# Shaping an antibody against a bacterial PqqD family protein

The starting design is an antibody Fv modelled against a bacterial HPr-rel-A system PqqD family protein, with its heavy chain mainly on the target's helices and loops and its light chain along the strands.

Target: MTTRIKDLAVSDNGFVFDPYSGSSFTTNAVGLHIIRRLQANASRSAILQSLDERFEGLTETLDRDLDDFLLVLRQQKLVDPDFRL

Starting design: VH: QITLKESGPTLVKPTQTLTLTCTVSGFSLTSYGVNWIRQPPGKALEWLGVIEQDGDKVYNAAFMSRLTITKDNSKNQVVLTMNNMDPVDTATYYCARGLRPFIPPGLEYWGQGTLVTVSS VL: DIQMTQSPSSLSASVGDRVTITCKASQDIYQQLAWYQQKPGKAPKLLIYDASSRATGVPDRFSGSGYGTDFTFTISSLQPEDIATYFCQQVFSSPFTFGQGTKLEIK

The two are predicted to dock like this:
Amino acid sequence: MTTRIKDLAVSDNGFVFDPYSGSSFTTNAVGLHIIRRLQANASRSAILQSLDERFEGLTETLDRDLDDFLLVLRQQKLVDPDFRL
Amino acid sequence: QITLKESGPTLVKPTQTLTLTCTVSGFSLTSYGVNWIRQPPGKALEWLGVIEQDGDKVYNAAFMSRLTITKDNSKNQVVLTMNNMDPVDTATYYCARGLRPFIPPGLEYWGQGTLVTVSS
Amino acid sequence: DIQMTQSPSSLSASVGDRVTITCKASQDIYQQLAWYQQKPGKAPKLLIYDASSRATGVPDRFSGSGYGTDFTFTISSLQPEDIATYFCQQVFSSPFTFGQGTKLEIK
């Protein structure tokens, strides 16, 4: 896990700020959950399991949606370009 | 191909309830939230609210007392209900989806819009 | 609510001109700003997100810049098909408010 994700300032409202680049975004509750699990070094399977337990109605697409979110984080340069979970 | 399409009655009387259905295709409502936006003729866009993939809802406080957004994931439908319509609510109503799941950096996919006229 | 103030409210320019539109937020929104183009009778089209990133398929003549409260949208060389109204939107905090719009016409 890269140190950049752990350096993100994250609020309960879903505001996320990278103090090194000055970039920010606002995420919803699902995205906030994922970021906090990444900051805690959770494995892919643990993240998927906690999403399934916490958010009803997501199970059908969770693997793809997580991959799409990680792509966004890579595009925002919040993880290394070769980061894999 | 990602599409959104608003249904509609195009004419309602003052005090009546507006119901609009947004039918989506090419993406899952379990992956993306759907936003409602309106535009009075010749005026700025107004963001009304969003229903997120997990069913959580965020409303513009200016409309909160009379606005409800619901969805049916299996039918690919998002429904906007607005009570107590007034002539000032005359506008084109749009449903729209953000560029990315979970993060709304902008609305990339829009329905064609539906004109709602409120008059006696 | 965060107020988004665009200027000018309208402008006329010639084909080939550099066009600049500004958007000012009533509070710090970092780079969480989008720009849209709306042609008469059509839904808005996303041009710029994250203040400076072009959406897919958007020509290079469209650009954006800014951070904090002051944002700029530029068309480097105006084309006839760019006649439209342009809007900014903050995506920092709900309600995700839009600017009032700038109507662009060709002289």

Numbering runs sequentially along each chain. At the center, heavy-chain F102 nestles among target V30, I34 and F69, while heavy-chain I103 rests on target F25, T27 and F69. Heavy-chain T30 and S31 hydrogen-bond to the helix bearing target T61, and light-chain Y30, Q31, Q32 and F92 cover the strands. All structures and binding outcomes here come from computation, not measurement.

## Light-chain Y to F at position 30

Does this CDR-L1 tyrosine need its hydroxyl? With phenylalanine, predicted affinity is essentially unchanged. Either ring lies against target F15, F17 and S24, so the hydroxyl seems dispensable, although light-chain Q32 loses a hydrogen bond to target S24. The parent sequence keeps tyrosine.

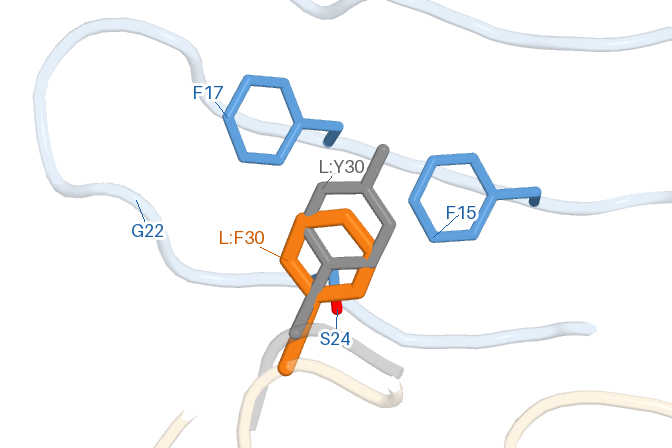
Light-chain Y (gray) to F (orange) at position 30, with target F15, F17, G22 and S24 in blue. In every panel, a dashed line is a polar contact in that particular model; the text counts only contacts that most of the models share.

## Heavy-chain P to R at position 105

What if arginine replaces this CDR-H3 proline? Predicted affinity increases, and the mutant becomes the parent sequence. Proline has no lasting contact, and arginine only grazes target V72 and Q76. The benefit may be indirect: heavy-chain R100 gains a salt bridge to target D68, though light-chain D50 loses its hydrogen bond to target Q76.

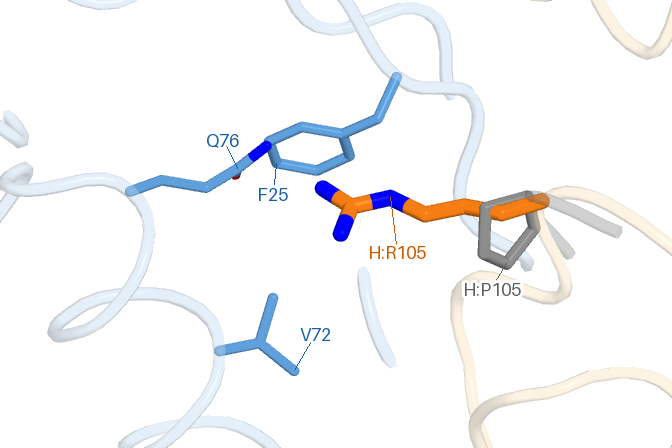
Heavy-chain P to R at position 105, with target F25, V72 and Q76.

## Heavy-chain R to Y at position 105; light-chain Q to Y at position 31 and Q to L at position 32

How do three more hydrophobic side chains fare? Predicted binding is much weaker, and the mutant cannot be placed reliably. The light-chain glutamines hydrogen-bond to target S24 and T26 in the parent sequence. Losing those bonds may matter, but no single mutation can be blamed.

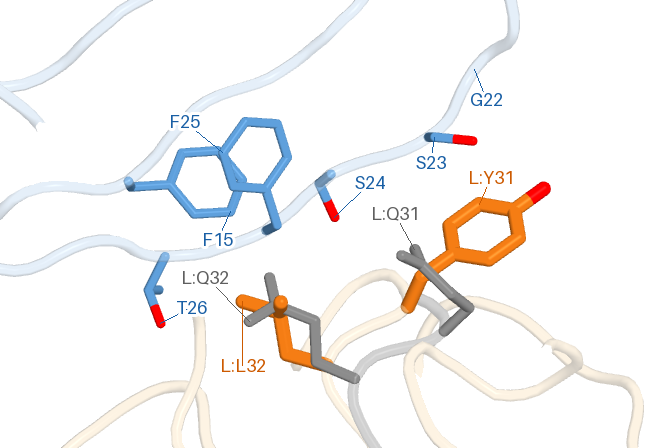
Light-chain Q to Y at position 31 and Q to L at position 32, with target S23, S24, F25 and T26.

## Heavy-chain F to L at position 102

Can leucine stand in for this CDR-H3 phenylalanine? The mutation is predicted to destabilize the complex greatly, leaving no trustworthy arrangement. Phenylalanine touches target N28, V30, G31, I34, D65 and F69, a pocket that the smaller, branched leucine probably cannot fill.

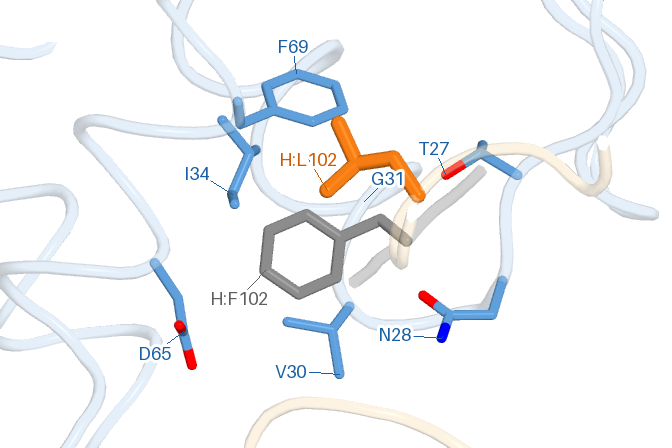
Heavy-chain F to L at position 102, overlaid on the earlier pose, with target V30, I34, D65 and F69.

## Heavy-chain I to Y at position 103

What about tyrosine one residue further along? It is computed to be highly unfavorable, and the antibody's placement becomes uncertain. Isoleucine fits against target F25, T27 and F69, where a long ring with a polar tip may be too bulky.

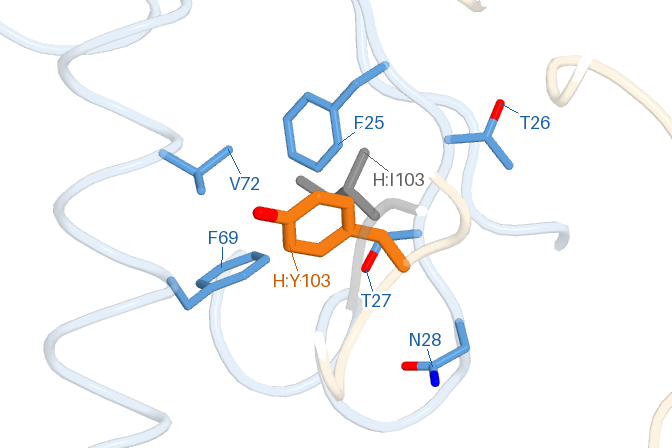
Heavy-chain I to Y at position 103, with target F25, T27 and F69.

## Heavy-chain Q to H at position 53

Does histidine suit this CDR-H2 position? Predicted affinity decreases sharply, with no dependable structure to inspect. Glutamine hydrogen-bonds to target N28 and leans on V30 and L58; a stiffer ring may be unable to reproduce that geometry.

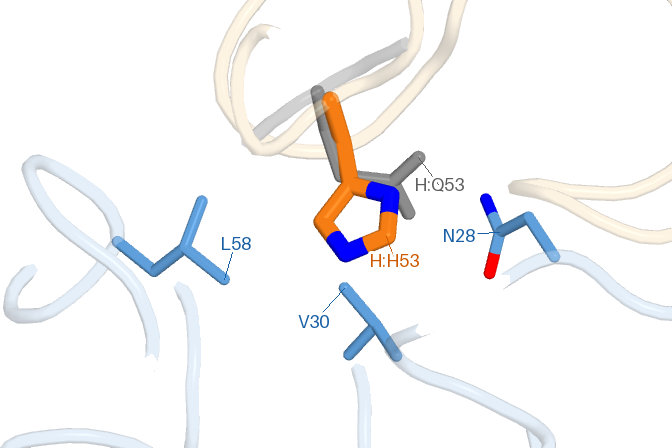
Heavy-chain Q to H at position 53, overlaid on the earlier pose, with target N28, V30 and L58.

## Light-chain F to L at position 92

What follows when leucine replaces this CDR-L3 ring? Predicted binding is weaker. The backbone still bonds to target T26, but the side chain trades target F15 for F25. Far away, heavy-chain T30 and S31 lose hydrogen bonds to target T61 and R64, suggesting that the ring helps orient the whole antibody.

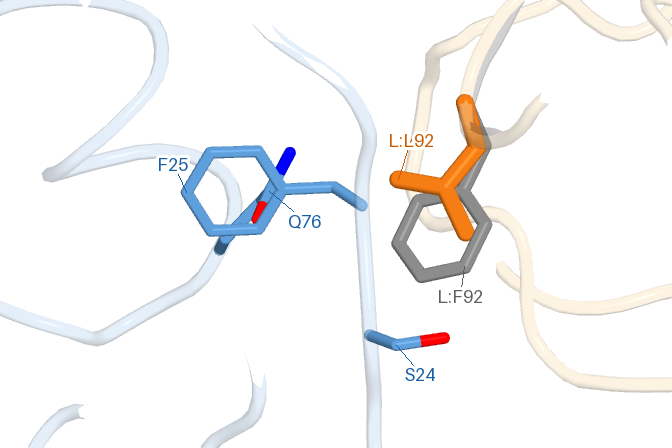
Light-chain F to L at position 92, with the old binder overlaid on the new pose beside target S24, F25 and Q76.

## Heavy-chain D to W at position 54

How does tryptophan compare with aspartate in CDR-H2? It is predicted to stabilize the complex and joins heavy-chain R105 in the parent sequence. Aspartate touches target V30 and F55, while tryptophan also covers N28 and A29. Its broad ring plausibly suits this partly hydrophobic patch, even though heavy-chain E52 and Q53 give up some packing. Light-chain Q31 also gains a hydrogen bond to target S24.

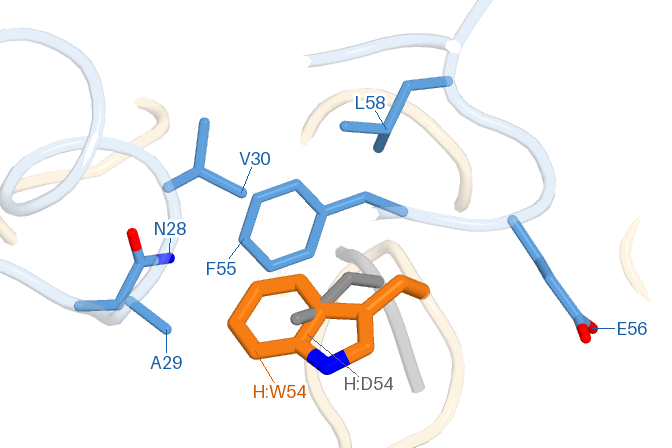
Heavy-chain D to W at position 54, with target N28, A29, V30 and F55.

## Heavy-chain P to K at position 101

What does lysine do in place of this CDR-H3 proline? Predicted affinity decreases steeply. Proline rests on target D65 and D68; lysine forms a salt bridge with D68 but approaches the positively charged target R64. Heavy-chain T30 and S31 also lose hydrogen bonds to that helix. Repulsion and rearrangement may together outweigh the new bridge.

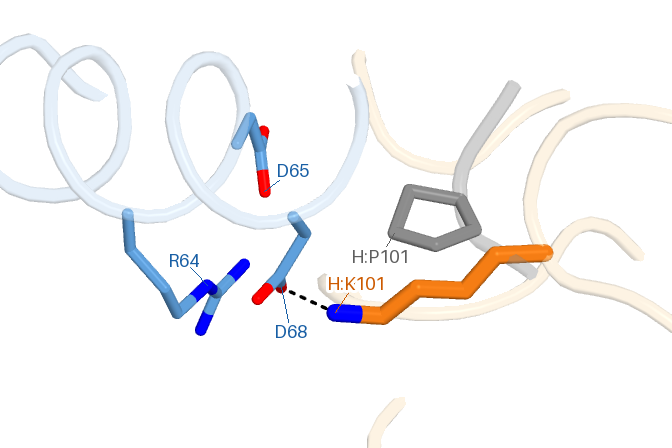
Heavy-chain P to K at position 101, with target R64, D65 and D68.

## Heavy-chain R to T at position 100; light-chain Y to M at position 30 and V to S at position 91

What happens when these three loops change together? The combination is computed to be very unfavorable and yields no credible placement. It removes heavy-chain R100, which pairs with target D68 and hydrogen-bonds to Q75, and the light-chain ring lying on target F15 and F17. Light-chain V91 only brushes target T26, but the individual costs cannot be separated.

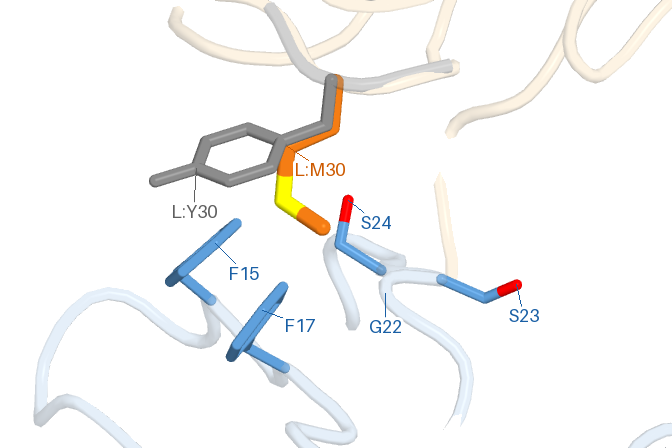
Light-chain Y to M at position 30, overlaid on the earlier pose, with target F15, F17 and S24.

## Heavy-chain S to T at position 31

How does threonine's extra methyl group affect CDR-H1? Predicted binding is far weaker. Serine sits against target T61 and hydrogen-bonds to R64 and D65, whereas threonine scarcely reaches the latter two. Heavy-chain T30 and P101 lose helix contacts too, so branching probably hinders a close approach.

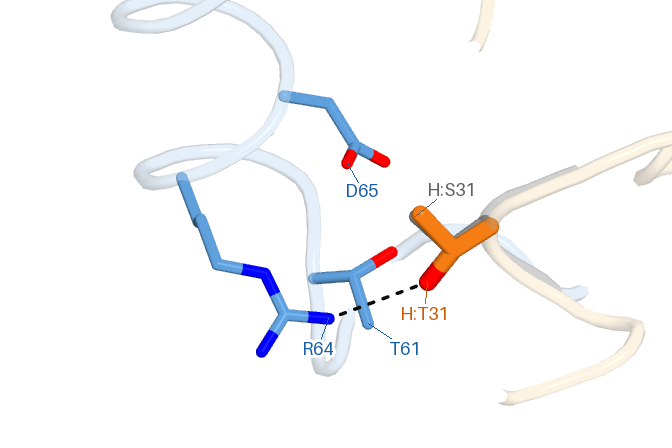
Heavy-chain S to T at position 31, with target T61, R64 and D65.

## Heavy-chain W to Y at position 54 and R to L at position 105; light-chain Q to K at position 31

Where do tyrosine, leucine and lysine take the design? Together they are predicted to destabilize the complex severely. Heavy-chain Y54 keeps target V30 and F55 and adds hydrogen bonds to E56 and D65. However, heavy-chain L105 has no steady partner, light-chain K31 loses the bonds to target S24, and heavy-chain R100 loses its salt bridge. Local gains evidently need not help the whole interface.

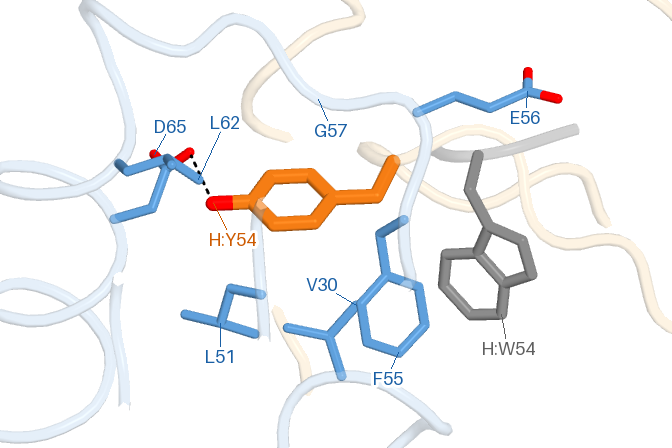
Heavy-chain W to Y at position 54, with target V30, F55, E56 and D65.

## Heavy-chain W to D at position 54 and R to L at position 105; light-chain Q to K at position 31

And if aspartate accompanies the same leucine and lysine? Predicted binding is much weaker than for the parent sequence, and the binding geometry is unresolved. Tryptophan's cover over target N28, A29, V30 and F55 is removed, but the two mutations shared with the previous mutant could also be responsible.

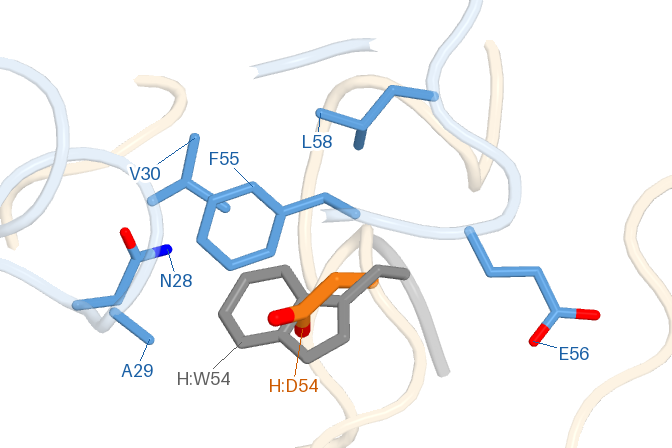
Heavy-chain W to D at position 54, with target N28, A29, V30 and F55.

## Heavy-chain P to K at position 101, I to V at position 103 and P to Y at position 104

What comes of three mutations within CDR-H3? Predicted affinity increases, and all three enter the parent sequence. Heavy-chain K101 forms salt bridges with target D65 and D68, and heavy-chain V103 retains target F25 and F69. Where proline merely skims target T26, heavy-chain Y104 makes a backbone-to-backbone hydrogen bond and lies along target T26, T27 and N28. Heavy-chain R100, meanwhile, releases target D68 and V72.

Since lysine alone is computed to be unfavorable, its companions appear to compensate, perhaps by reshaping the loop.

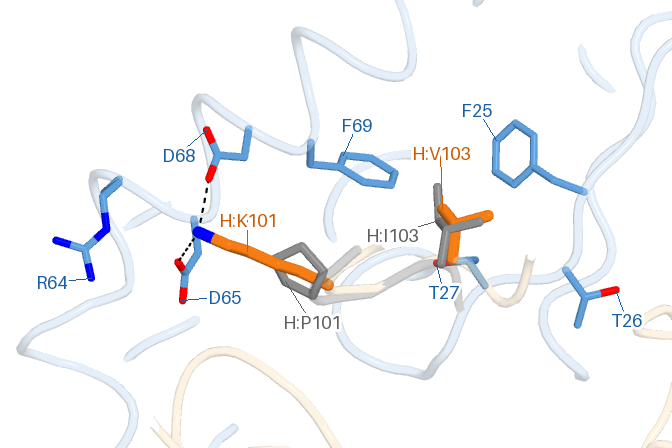
Heavy-chain P to K at position 101 and I to V at position 103, with target F25, D65, D68 and F69.

## Heavy-chain K to N at position 101

What if that lysine becomes neutral asparagine? Predicted affinity holds about level, and the parent sequence keeps lysine. The salt bridges give way to a hydrogen bond with the backbone of target D65, while heavy-chain S31 and R100 gain contacts with target T61 and V72. The charge therefore seems replaceable.

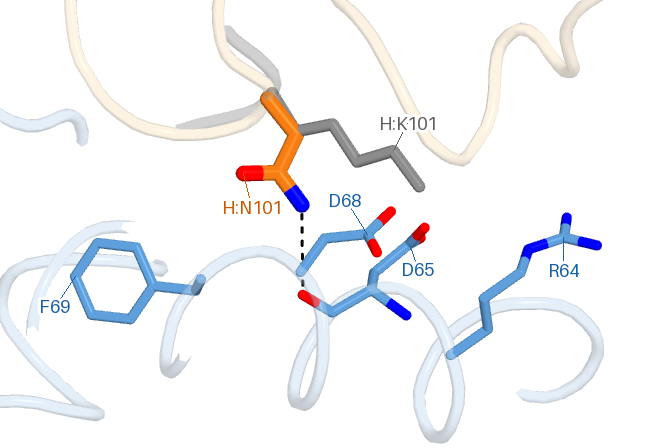
Heavy-chain K to N at position 101, with target R64, D65, D68 and F69.

## Heavy-chain Y to Q at position 104

Can glutamine serve in place of this tyrosine? The mutation is computed to be strongly unfavorable. The backbone bond and packing at target T26 survive, but packing on T27 and N28 disappears, and heavy-chain T30, S31 and K101 lose helix contacts. The backbone bond alone appears insufficient.

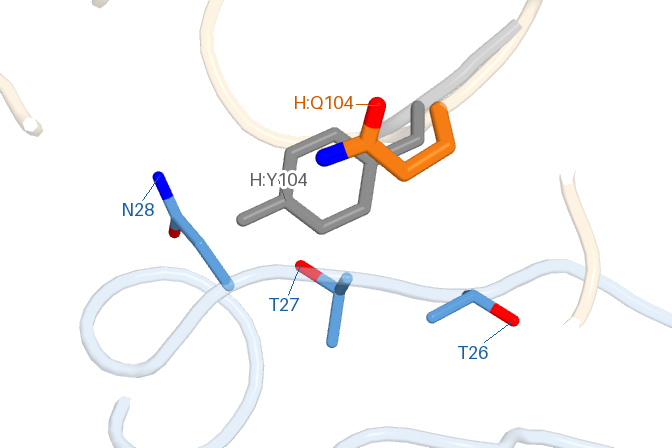
Heavy-chain Y to Q at position 104, with target T26, T27 and N28.

## Heavy-chain Y to F at position 104

How about phenylalanine, which keeps the ring? Predicted affinity decreases greatly, so tyrosine stays. Phenylalanine preserves the backbone bond to target T26 but not the packing along T26, T27 and N28, and heavy-chain T30, S31 and E52 lose contacts. The hydroxyl may help seat the ring, though no hydrogen bond from it to the target explains the effect.

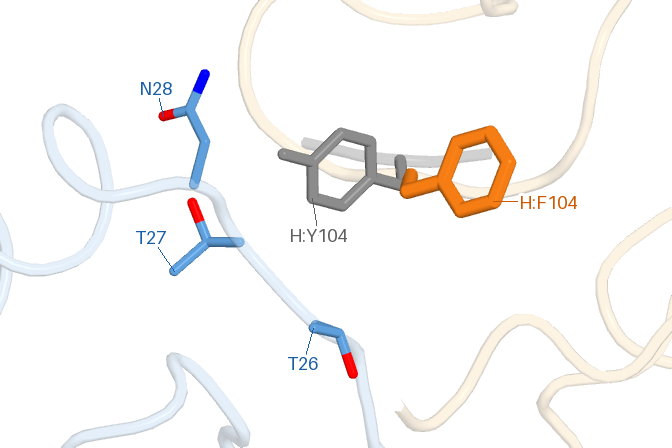
Heavy-chain Y to F at position 104, with target T26, T27 and N28.

## What this target wants from a binder

The best design overall carries heavy-chain W54, K101, V103, Y104 and R105 with the original light chain. Its predicted binding is far stronger than the starting design's, and its interface is modelled with confidence.

Final design: VH: QITLKESGPTLVKPTQTLTLTCTVSGFSLTSYGVNWIRQPPGKALEWLGVIEQWGDKVYNAAFMSRLTITKDNSKNQVVLTMNNMDPVDTATYYCARGLRKFVYRGLEYWGQGTLVTVSS VL: DIQMTQSPSSLSASVGDRVTITCKASQDIYQQLAWYQQKPGKAPKLLIYDASSRATGVPDRFSGSGYGTDFTFTISSLQPEDIATYFCQQVFSSPFTFGQGTKLEIK

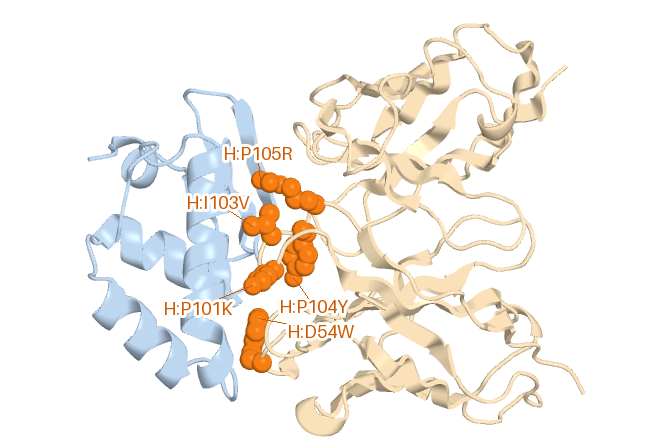
The final complex, with the target pale blue, the binder pale orange and side chains that differ from the start as orange spheres.

The predictions favor a heavy-chain core with phenylalanine at 102 among target V30, I34 and F69, a compact aliphatic residue at 103 against target F25, and tyrosine at 104 along target T26 to N28. They also favor heavy-chain tryptophan at 54 over target V30 and F55, and arginine at 105 near target Q76. Heavy-chain position 101 accepts lysine or asparagine once V103 and Y104 are present.

Around that core, the preferred designs retain heavy-chain S31 and Q53 for hydrogen bonding, and light-chain aromatics at 30 and 92 against target F15. They also keep light-chain Q31 and Q32 on the target's strand, although these are only mutated in combinations.

The predictions argue against leucine at heavy-chain 102 or light-chain 92. Elsewhere in the heavy chain, they disfavor threonine at 31, histidine at 53, tyrosine at 103, glutamine or phenylalanine at 104, and lysine introduced alone at 101 beside target R64.